The target is the molybdopterin synthase catalytic subunit from Alphaproteobacteria.

Target sequence: MLRRLEGDGDVGALASFIGLCRSENGRLAALELEHYPGMAERQIEAICQKALERFGAGRIVVRHRYGLMRPGETIVLVAATSSHRRAAFQSVDFIMDFLKTDAPFWKREHPADGTPGPWVEARAGDDADRARWQDKGMNS

Starting nanobody, numbered sequentially along the chain: QLQLVESGGGLVQAGGSLRLSCTASGSIGEAGWFRQGPGKEREFVAVISQWKGDTYYVDSVKGRFTISRDNAKNTLYLQMNSLKSEDTAVYYCAAKSSANGGAQYWGKGTRVTVSS

Co-folded model of the target and the binder:
């Protein structure tokens, strides 16, 4: 994966983020993400294009899993190249915030005690992460 | 806090039609309809993306149900045609808030009963 992003000498920086499924202090046996074929790819392509335009990144790769995931398993990889390290980091961070908030993945939790869990409901911290990019967009 | 209010449920004969509406208290991003039949877990019915209005349906409703949205009114719709008894369920509107970081919000549901 990352070796394919290393270019012909035009690349001065490569940044990546790998998101992992967490147990939430032993509370979760698994996380389940619904995936609707075609929808996620188109939305991911659109957000990658916005990152290219906004930050001037070279190449961007996003891989996102769906279905049942257990603690410790990889959920997502985002990687970006650029001539400058700041653009690479900003692109990865920008894409991750949007994937966390706007991706067409609907979450369901499977508690460790074996009871069926509800579909995930809103948490206060999710809103704050997205809001910082809206502010930074106006300043960049 | 995004608030979602469903309407349009009711009693309908098999083969009939109903249109569900869901009005949101603010801007919505990704949105969908889910349902919970008697003795069953809540299940996916249809979703609609904020990107170009792409849609996806569970196989059992393809060709019969149509999801749509009106962003100016913050409203989501589900047109249900050719209704069958197995479509009997409480239907829930679900949305991710564009303004609130994509958090998942749910309505209280509207009951649809399909009689023979």
């Amino acid at each position: 994966m990352l070796r394919r992003l290393e270019g012909d000498g035009d690349v001065g920086a490569l940044a990546s983020f790998i998101g992992l499924c967490r147990s939430e202090n032993g509370r979760l046996a698994a996380l389940e993400l619904e995936h609707y074929p075609g929808m996620a790819e188109r939305q991911i392509e659109a957000i990658c294009q916005k990152a290219l335009e906004r930050f001037g990144a070279g190449r961007i790769v996003v891989r996102h899993r769906y279905g049942l995931m257990r603690p410790g398993e990889t959920i997502v990889l985002v990687a970006a190249t650029s001539s400058h390290r700041r653009a690479a980091f900003q692109s990865v961070d920008f894409i991750m915030d949007f994937l966390k908030t706007d991706a067409p993945f609907w979450k369901r939790e499977h508690p460790a005690d074996g009871t069926p869990g509800p579909w995930v409901e809103a948490r206060a911290g999710d809103d704050a992460d997205r809001a910082r990019w809206q502010d930074k967009g106006m300043n960049s | 806090q995004l608030q979602l209010v469903e309407s349009g449920g009711g009693l309908v004969q098999a083969g009939g039609s109903l249109r569900l509406s869901c009005t949101a208290s603010g801007s919505i991003g990704e949105a969908g309809w889910f349902r919970q039949g008697p003795g069953k877990e809540r299940e996916f019915v249809a979703v609609i993306s904020q990107w170009k209005g792409d849609t996806y349906y569970v196989d059992s409703v393809k060709g019969r149900f149509t999801i749509s949205r009106d962003n100016a009114k913050n409203t989501l719709y589900l047109q249900m045609n050719s209704l069958k008894s197995e479509d009997t369920a409480v239907y829930y509107c679900a949305a991710k808030s564009s303004a609130n970081g994509g958090a998942q919000y749910w309505g209280k549901g509207t009951r649809v009963t399909v009689s023979s």

All structures and outcomes here are computed predictions, and none comes from an assay.

In terms of binding the target, threonine in place of Ser49 is predicted to make the binder inferior to the starting design. Ser49 only grazes target Met39, and the mutant cannot be placed reliably on the target. Threonine keeps the hydroxyl and adds a methyl group that may be awkward in these surroundings, though so faint a contact explains little. The starting design remains the incumbent.

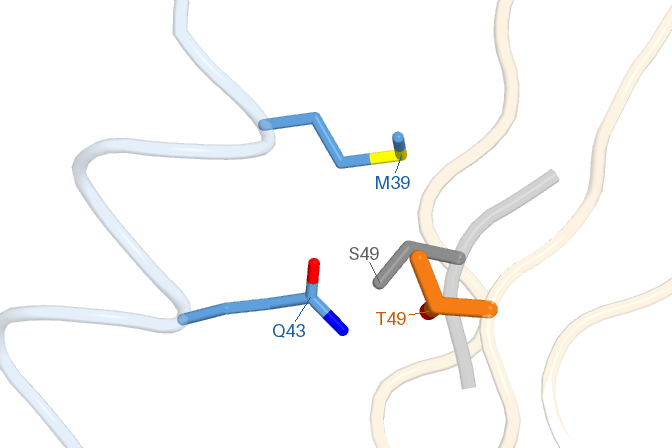
Threonine in place of Ser49 near target Met39 and Gln43, with the old side chain gray, the new one orange and target residues blue. Dashes in these pictures mark polar contacts in a single prediction; the text counts only contacts that most of the models share.

In this model, histidine in place of Gln50 appears to leave the binder no better or worse at binding. Either polar side chain makes only glancing contact with target Asp102, so there is probably little to lose. Elsewhere, binder Gln104 gains packing against target Lys107, while binder Trp51 loses its packing against target Arg42. The swap is not kept.

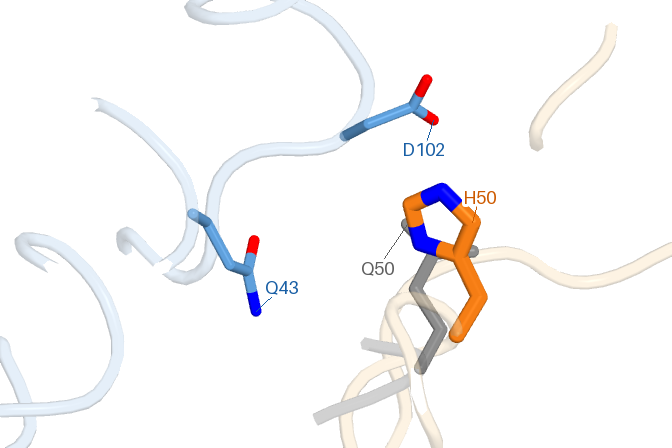
Histidine in place of Gln50, with target Gln43 and Asp102.

Arginine in place of Asp54 is predicted to destabilize the complex. Asp54 forms a salt bridge with target Arg42, whereas the mutant has no dependable binding geometry. The likely cause is charge reversal, which turns an attractive pair into neighbouring positive charges. The incumbent stands.

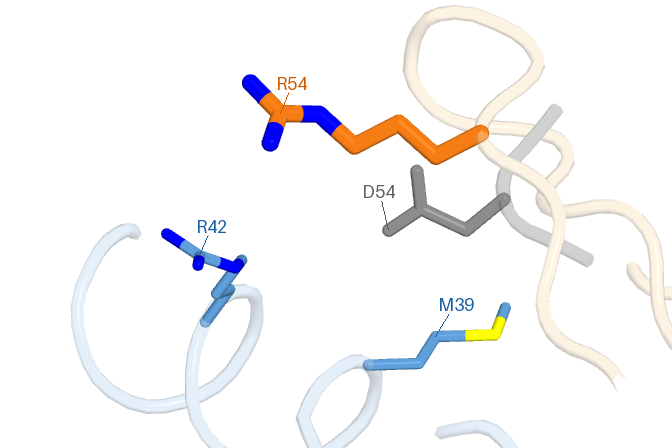
Arginine in place of Asp54, with target Met39 and Arg42.

With glutamine in place of Ser98, interaction with the target is expected to be essentially unaffected. The backbone of Ser98 hydrogen-bonds to target Arg130, while glutamine finds no lasting partner. Binder Trp51, Asn100 and Ala103 also lose their packing against target Arg42, Asp127 and Ala122, respectively, and binder Gln50 gains a hydrogen bond to target Asp102. Either the changes offset each other or these contacts matter little. Serine stays.

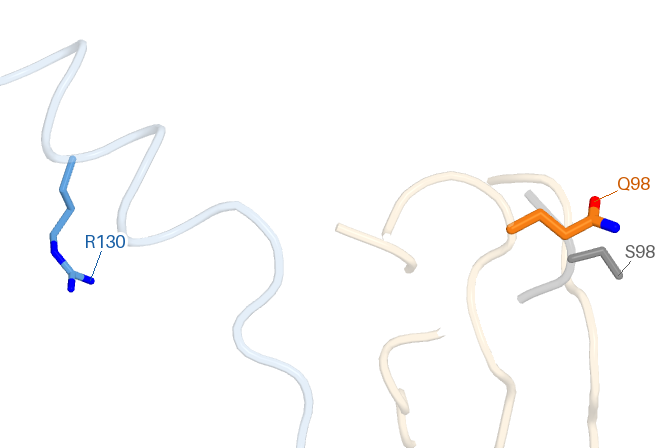
Glutamine in place of Ser98, with target Arg130.

For predicted binding, aspartate in place of Asn100 puts the mutant on par with the incumbent. Asn100 rests against target Asp127, and the aspartate holds no consistent contact, perhaps because like charges keep apart. Binder Trp51 and Ala103 again come away from target Arg42 and Ala122 at no evident cost, which suggests those contacts are dispensable. The swap is set aside.

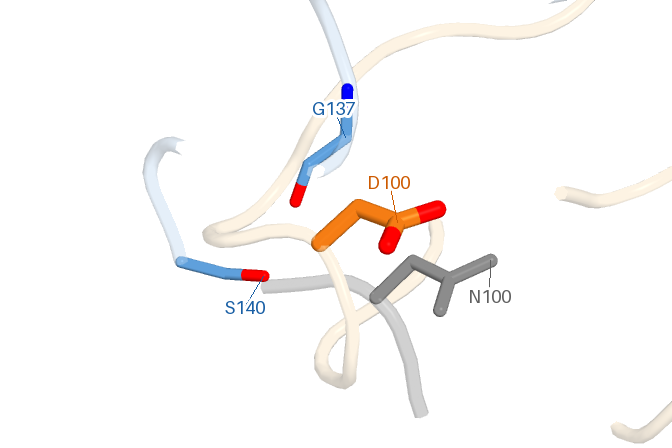
Aspartate in place of Asn100, with the old binder laid onto the new pose and target Gly137 and Ser140 drawn.

As modelled, glutamate in place of Ser49 leaves the binder worse at binding the target. The serine's light touch on target Met39 gives way to an uncertain placement of the whole binder. A longer, charged side chain may be hard to accommodate beside a nonpolar methionine, particularly if it must shed water. The incumbent is retained.

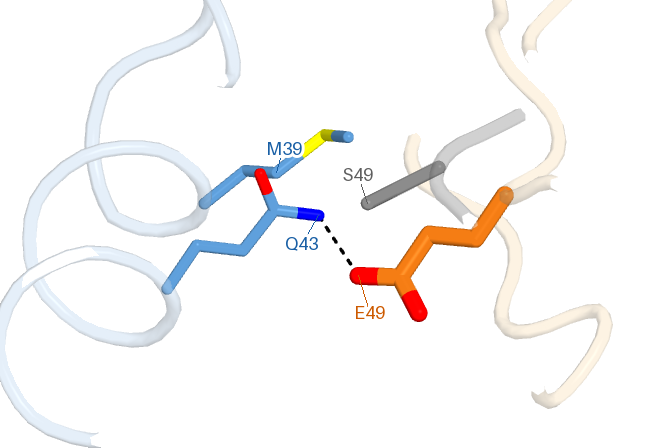
Glutamate in place of Ser49, with target Met39 and Gln43.

The computed outcome of arginine in place of Gln104 is a greatly destabilized complex. Gln104 lies against target Trp106 and Val120, hydrogen-bonds to the backbone of target Lys107 and Val120, and pairs its own backbone with that of target Ala122. No trustworthy arrangement emerges for the mutant. Glutamine's amide can both donate and accept hydrogen bonds, so the longer arginine, whose side chain only donates, probably cannot match this stretch of backbone. Glutamine stays.

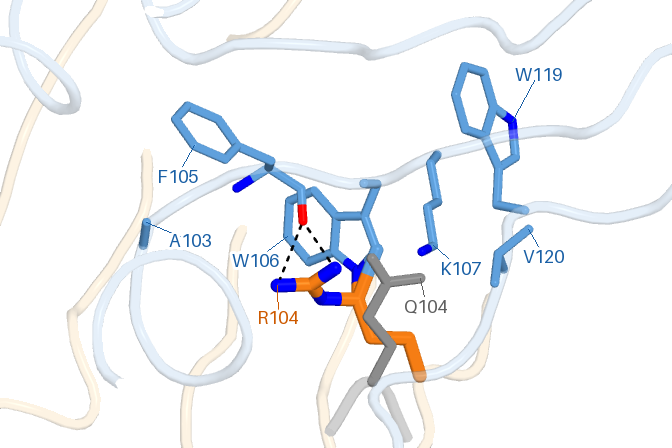
Arginine in place of Gln104, with target Ala103, Phe105, Trp106, Lys107, Trp119 and Val120.

With tyrosine in place of Gly101, interaction with the target is predicted to be disfavoured. The glycine skims target Thr101, Asp126, Asp127 and Arg130, and the mutant's position on the target is unresolved. Light contact need not mean spare room: a ring may crowd these neighbours, or the loop may need backbone angles that glycine adopts most easily. The swap is dropped.

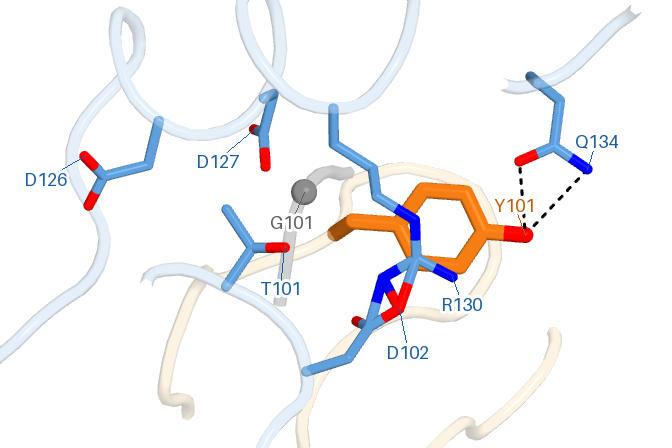
Tyrosine in place of Gly101, with target Thr101, Asp102, Asp126, Asp127, Arg130 and Gln134.

Glutamate in place of Asp54, together with isoleucine in place of Ser98, makes the binder superior to the incumbent in predicted binding. Glu54 preserves the salt bridge with target Arg42 using a longer side chain. Ile98 gives up the backbone hydrogen bond to target Arg130 and only brushes that residue, along with target Thr101 and Gln134. Binder Glu30 now forms backbone hydrogen bonds to target Thr101 and Asp102 and settles against the latter, while binder Trp51 and Asn100 lose their packing with target Arg42 and Asp127. The gain may reflect this reseating, but neither swap can be credited alone. Both pass into the new incumbent.

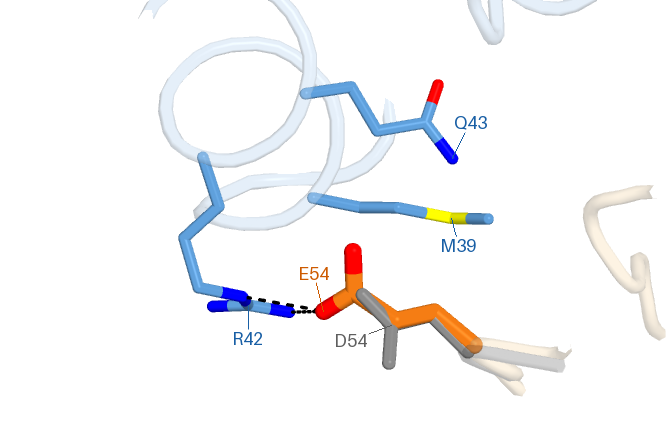
Glutamate in place of Asp54, with the old binder laid onto the new pose and target Met39, Arg42 and Gln43 drawn.

In this model, methionine in place of Gln104 appears to leave the binder far worse at binding. The incumbent's glutamine fits against target Trp106, Lys107 and Val120 and hydrogen-bonds to the target backbone, while the mutant has no well-defined bound position. Methionine is similar in size but lacks the amide. Taken with the arginine result, this suggests that the site depends on glutamine's particular hydrogen bonding. The swap is rejected.

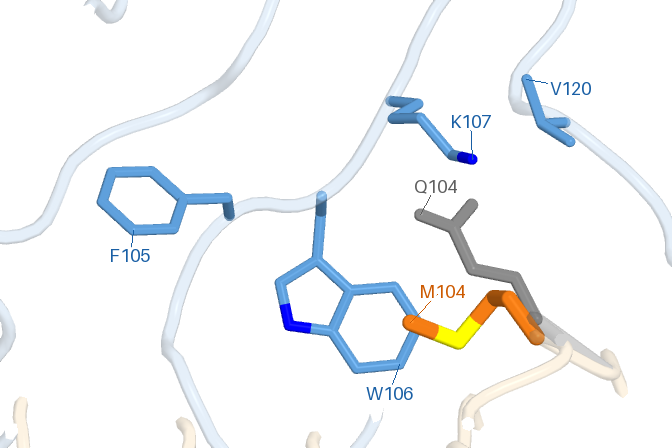
Methionine in place of Gln104, laid onto the earlier design's pose, with target Phe105, Trp106, Lys107 and Val120.

Tryptophan in place of Gly101 and tyrosine in place of Gly102 are together predicted to destabilize the complex severely. Both glycines lightly touch target Lys100 and Thr101, and Gly101 also approaches target Asp127 and Ala128. The mutant cannot be positioned with any certainty. Crowding or lost loop flexibility would fit both this result and the earlier tyrosine at binder position 101, although each swap's share is unknown. Both glycines stay.

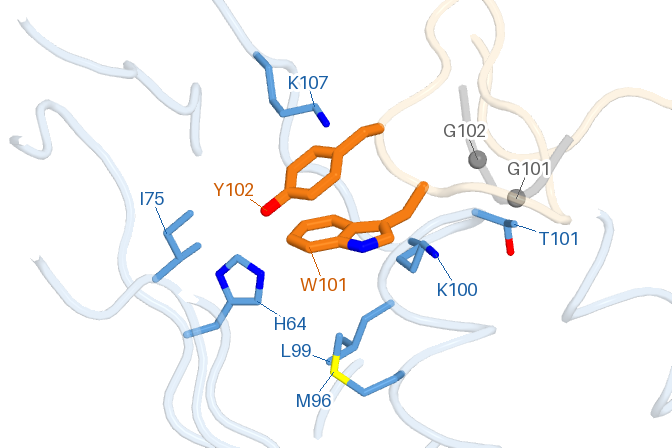
Tryptophan and tyrosine in place of Gly101 and Gly102, laid onto the earlier design's pose, with target residues including Leu99, Lys100 and Thr101.

With threonine in place of Ser49, now alongside binder Glu54 and Ile98, interaction with the target is predicted to be favoured. In this incumbent Ser49 hydrogen-bonds to target Gln43, whereas threonine only brushes target Met39, Gln43 and Asp102, so the contacts do not explain the gain. The same swap is unfavourable in the starting design, which suggests that the added methyl group's fit depends on how the rest of the binder sits. Thr49 joins the incumbent.

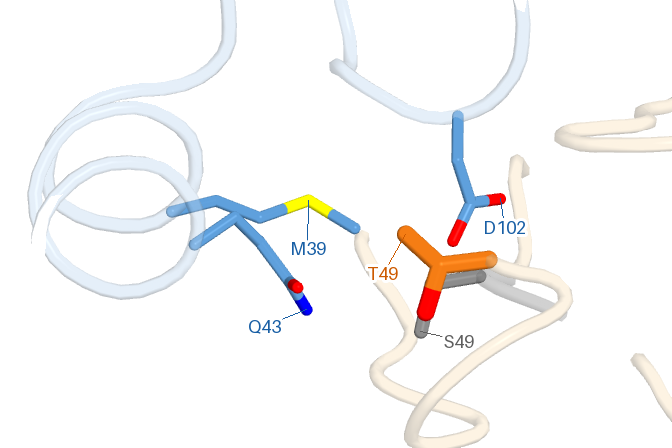
Threonine in place of Ser49, with target Met39, Gln43 and Asp102.

In terms of predicted binding, glycine in place of Tyr105 makes the binder far inferior to the incumbent. Tyr105 leans on target Ala122, and without it the binding geometry becomes unreliable. Glycine removes the ring's packing surface and may also loosen the backbone next to binder Gln104, whose hydrogen bonds probably need precise alignment. Tyrosine is retained.

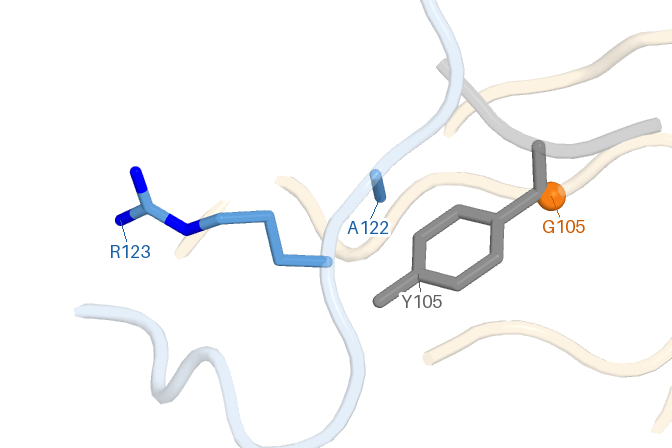
Glycine in place of Tyr105, laid onto the earlier design's pose, with target Ala122 and Arg123.

As modelled, isoleucine in place of Tyr56 leaves the binder worse at binding the target. Tyrosine spans target Tyr36, Pro37 and Met39, and isoleucine keeps this packing except at the proline. Binder Val47 also loses its hold on target Met39, though binder Asn100 regains target Asp127. A broad, flat ring seems to cover this patch better than a short, branched chain, consistent with the way aromatic rings often stack on proline. The incumbent stands.

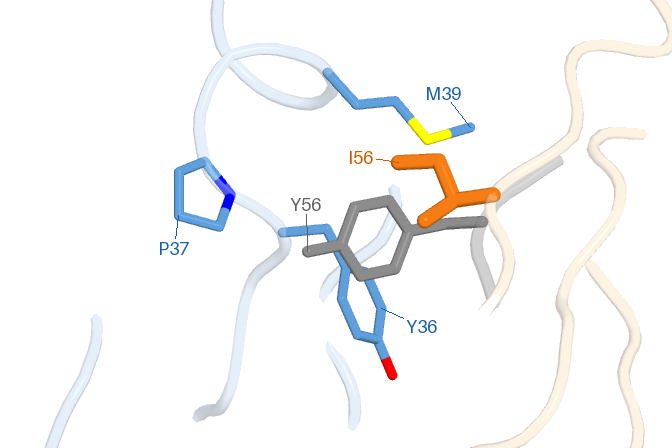
Isoleucine in place of Tyr56, with target Tyr36, Pro37 and Met39.

The predicted outcome of aspartate in place of Gly29, combined with methionine in place of Ala95, is a much less stable complex. Gly29 sits at the edge of target Thr101 and Asp102, and Ala95 just reaches target Trp106. The mutant yields no clear bound arrangement. The new acid could repel target Asp102, or methionine could crowd the region near target Trp106, but the effects cannot be separated. Neither swap is kept.

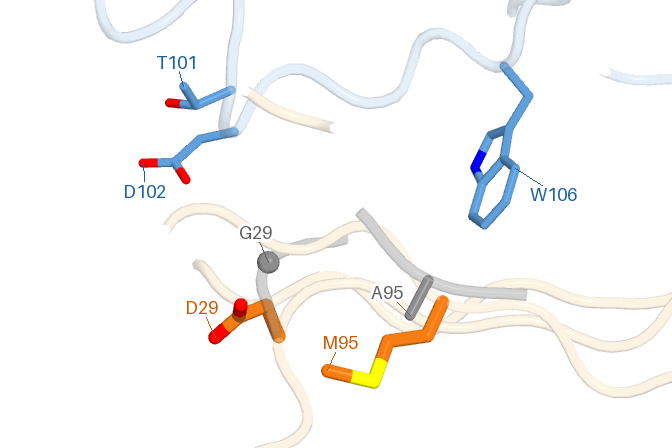
Aspartate in place of Gly29 and methionine in place of Ala95, with target Thr101, Asp102 and Trp106.

With aspartate in place of Thr55, the computed interaction is about the same. Both residues make only marginal contact with target Met39, and neighbouring binder Glu54 gains packing against that methionine. Position 55 seems peripheral enough to accept a charge without profiting from it. Threonine stays.

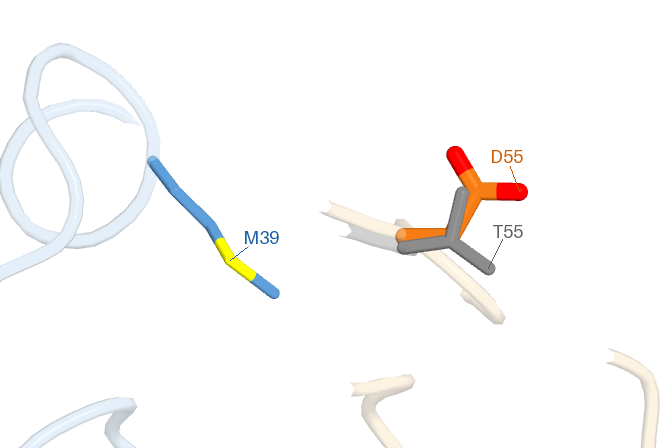
Aspartate in place of Thr55, with target Met39.

For binding the target, leucine in place of Glu30 is predicted to make the binder far superior to the incumbent. Leucine retains the backbone hydrogen bonds to target Thr101 and Asp102 and the packing against target Asp102, Pro104 and Trp106. It gives up a hydrogen bond to that tryptophan and adds contact with target Ala103. Binder Glu54 and Asn100 also gain packing with target Met39 and Asp127, respectively. A plausible reading is that leucine suits this largely nonpolar patch and avoids burying a carboxylate beside target Asp102. This mutant becomes the incumbent.

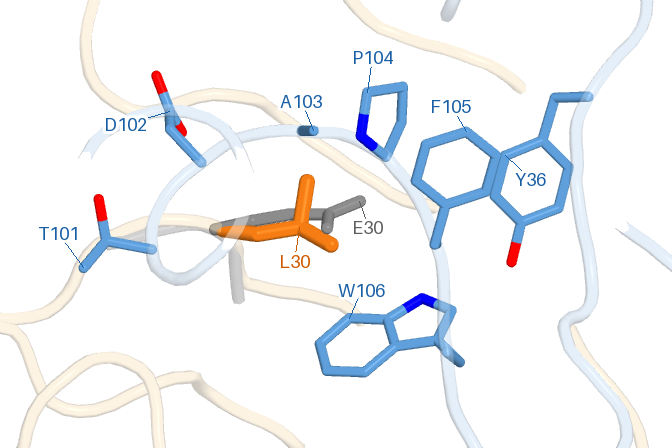
Leucine in place of Glu30, with target Tyr36 and Thr101 through Trp106.

In this model, phenylalanine in place of Thr55 appears to leave binding no better or worse. Like threonine, the ring hardly meets target Met39. Binder Glu54 and Tyr56 lose their packing against that methionine, and binder Asn100 comes off target Asp127. With both an acid and an aromatic tolerated, this side chain probably contributes little to the interface. The swap is not carried forward.

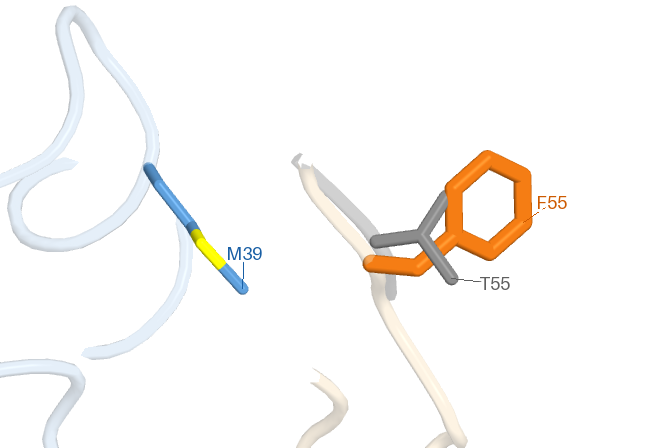
Phenylalanine in place of Thr55, with target Met39.

The best design overall carries leucine in place of Glu30, threonine in place of Ser49, glutamate in place of Asp54 and isoleucine in place of Ser98. It ranks far above the start in predicted binding, and its interface is modelled with confidence.

Final sequence: QLQLVESGGGLVQAGGSLRLSCTASGSIGLAGWFRQGPGKEREFVAVITQWKGETYYVDSVKGRFTISRDNAKNTLYLQMNSLKSEDTAVYYCAAKSIANGGAQYWGKGTRVTVSS

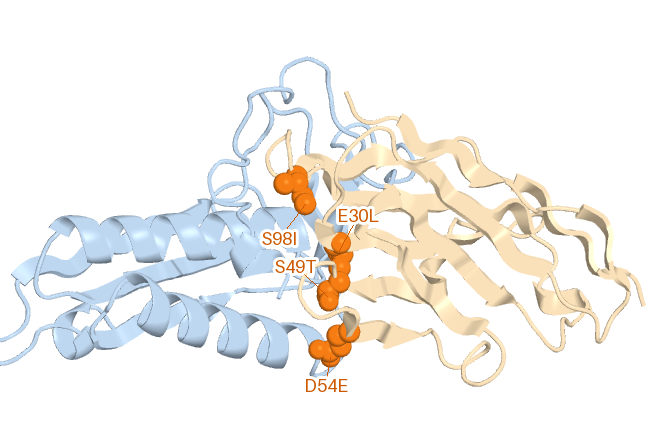
The whole final complex, with the target pale blue, the binder pale orange and side chains that differ from the start as orange spheres.

The predictions favour a binder that covers the nonpolar surface around target Pro104, Trp106 and Trp119 while hydrogen-bonding to the nearby backbone. On the binder, that means hydrophobic leucine at 30, glutamine's amide at 104 and tyrosine at 105, against target Ala122. Binder Phe34, Arg42, Ala94, Lys96 and Trp106 also line this region, and binder Glu41 forms a salt bridge with target Arg108, though no swap tests them.

Around target Tyr36, Pro37, Met39 and Arg42, the predictions favour an aromatic ring at binder position 56 and an acid at 54, with glutamate's advantage seen only alongside Ile98. Binder Phe44 and Val47 help cover this patch, and binder Trp51 lies against the target helices at Ala46, Ile47, Lys50 and Phe98; these too are untested. Binder position 49 appears to need a small side chain, with serine or threonine preferred according to the surrounding sequence, while positions 50, 55 and 100 tolerate the swaps tried.

The changes predicted to weaken binding, and so to avoid, are a positive charge at binder position 54, a long acid at 49, a bulky ring in place of Gly101, aspartate at 29 combined with methionine at 95, loss of the ring at 56 or 105, and loss of the amide at 104.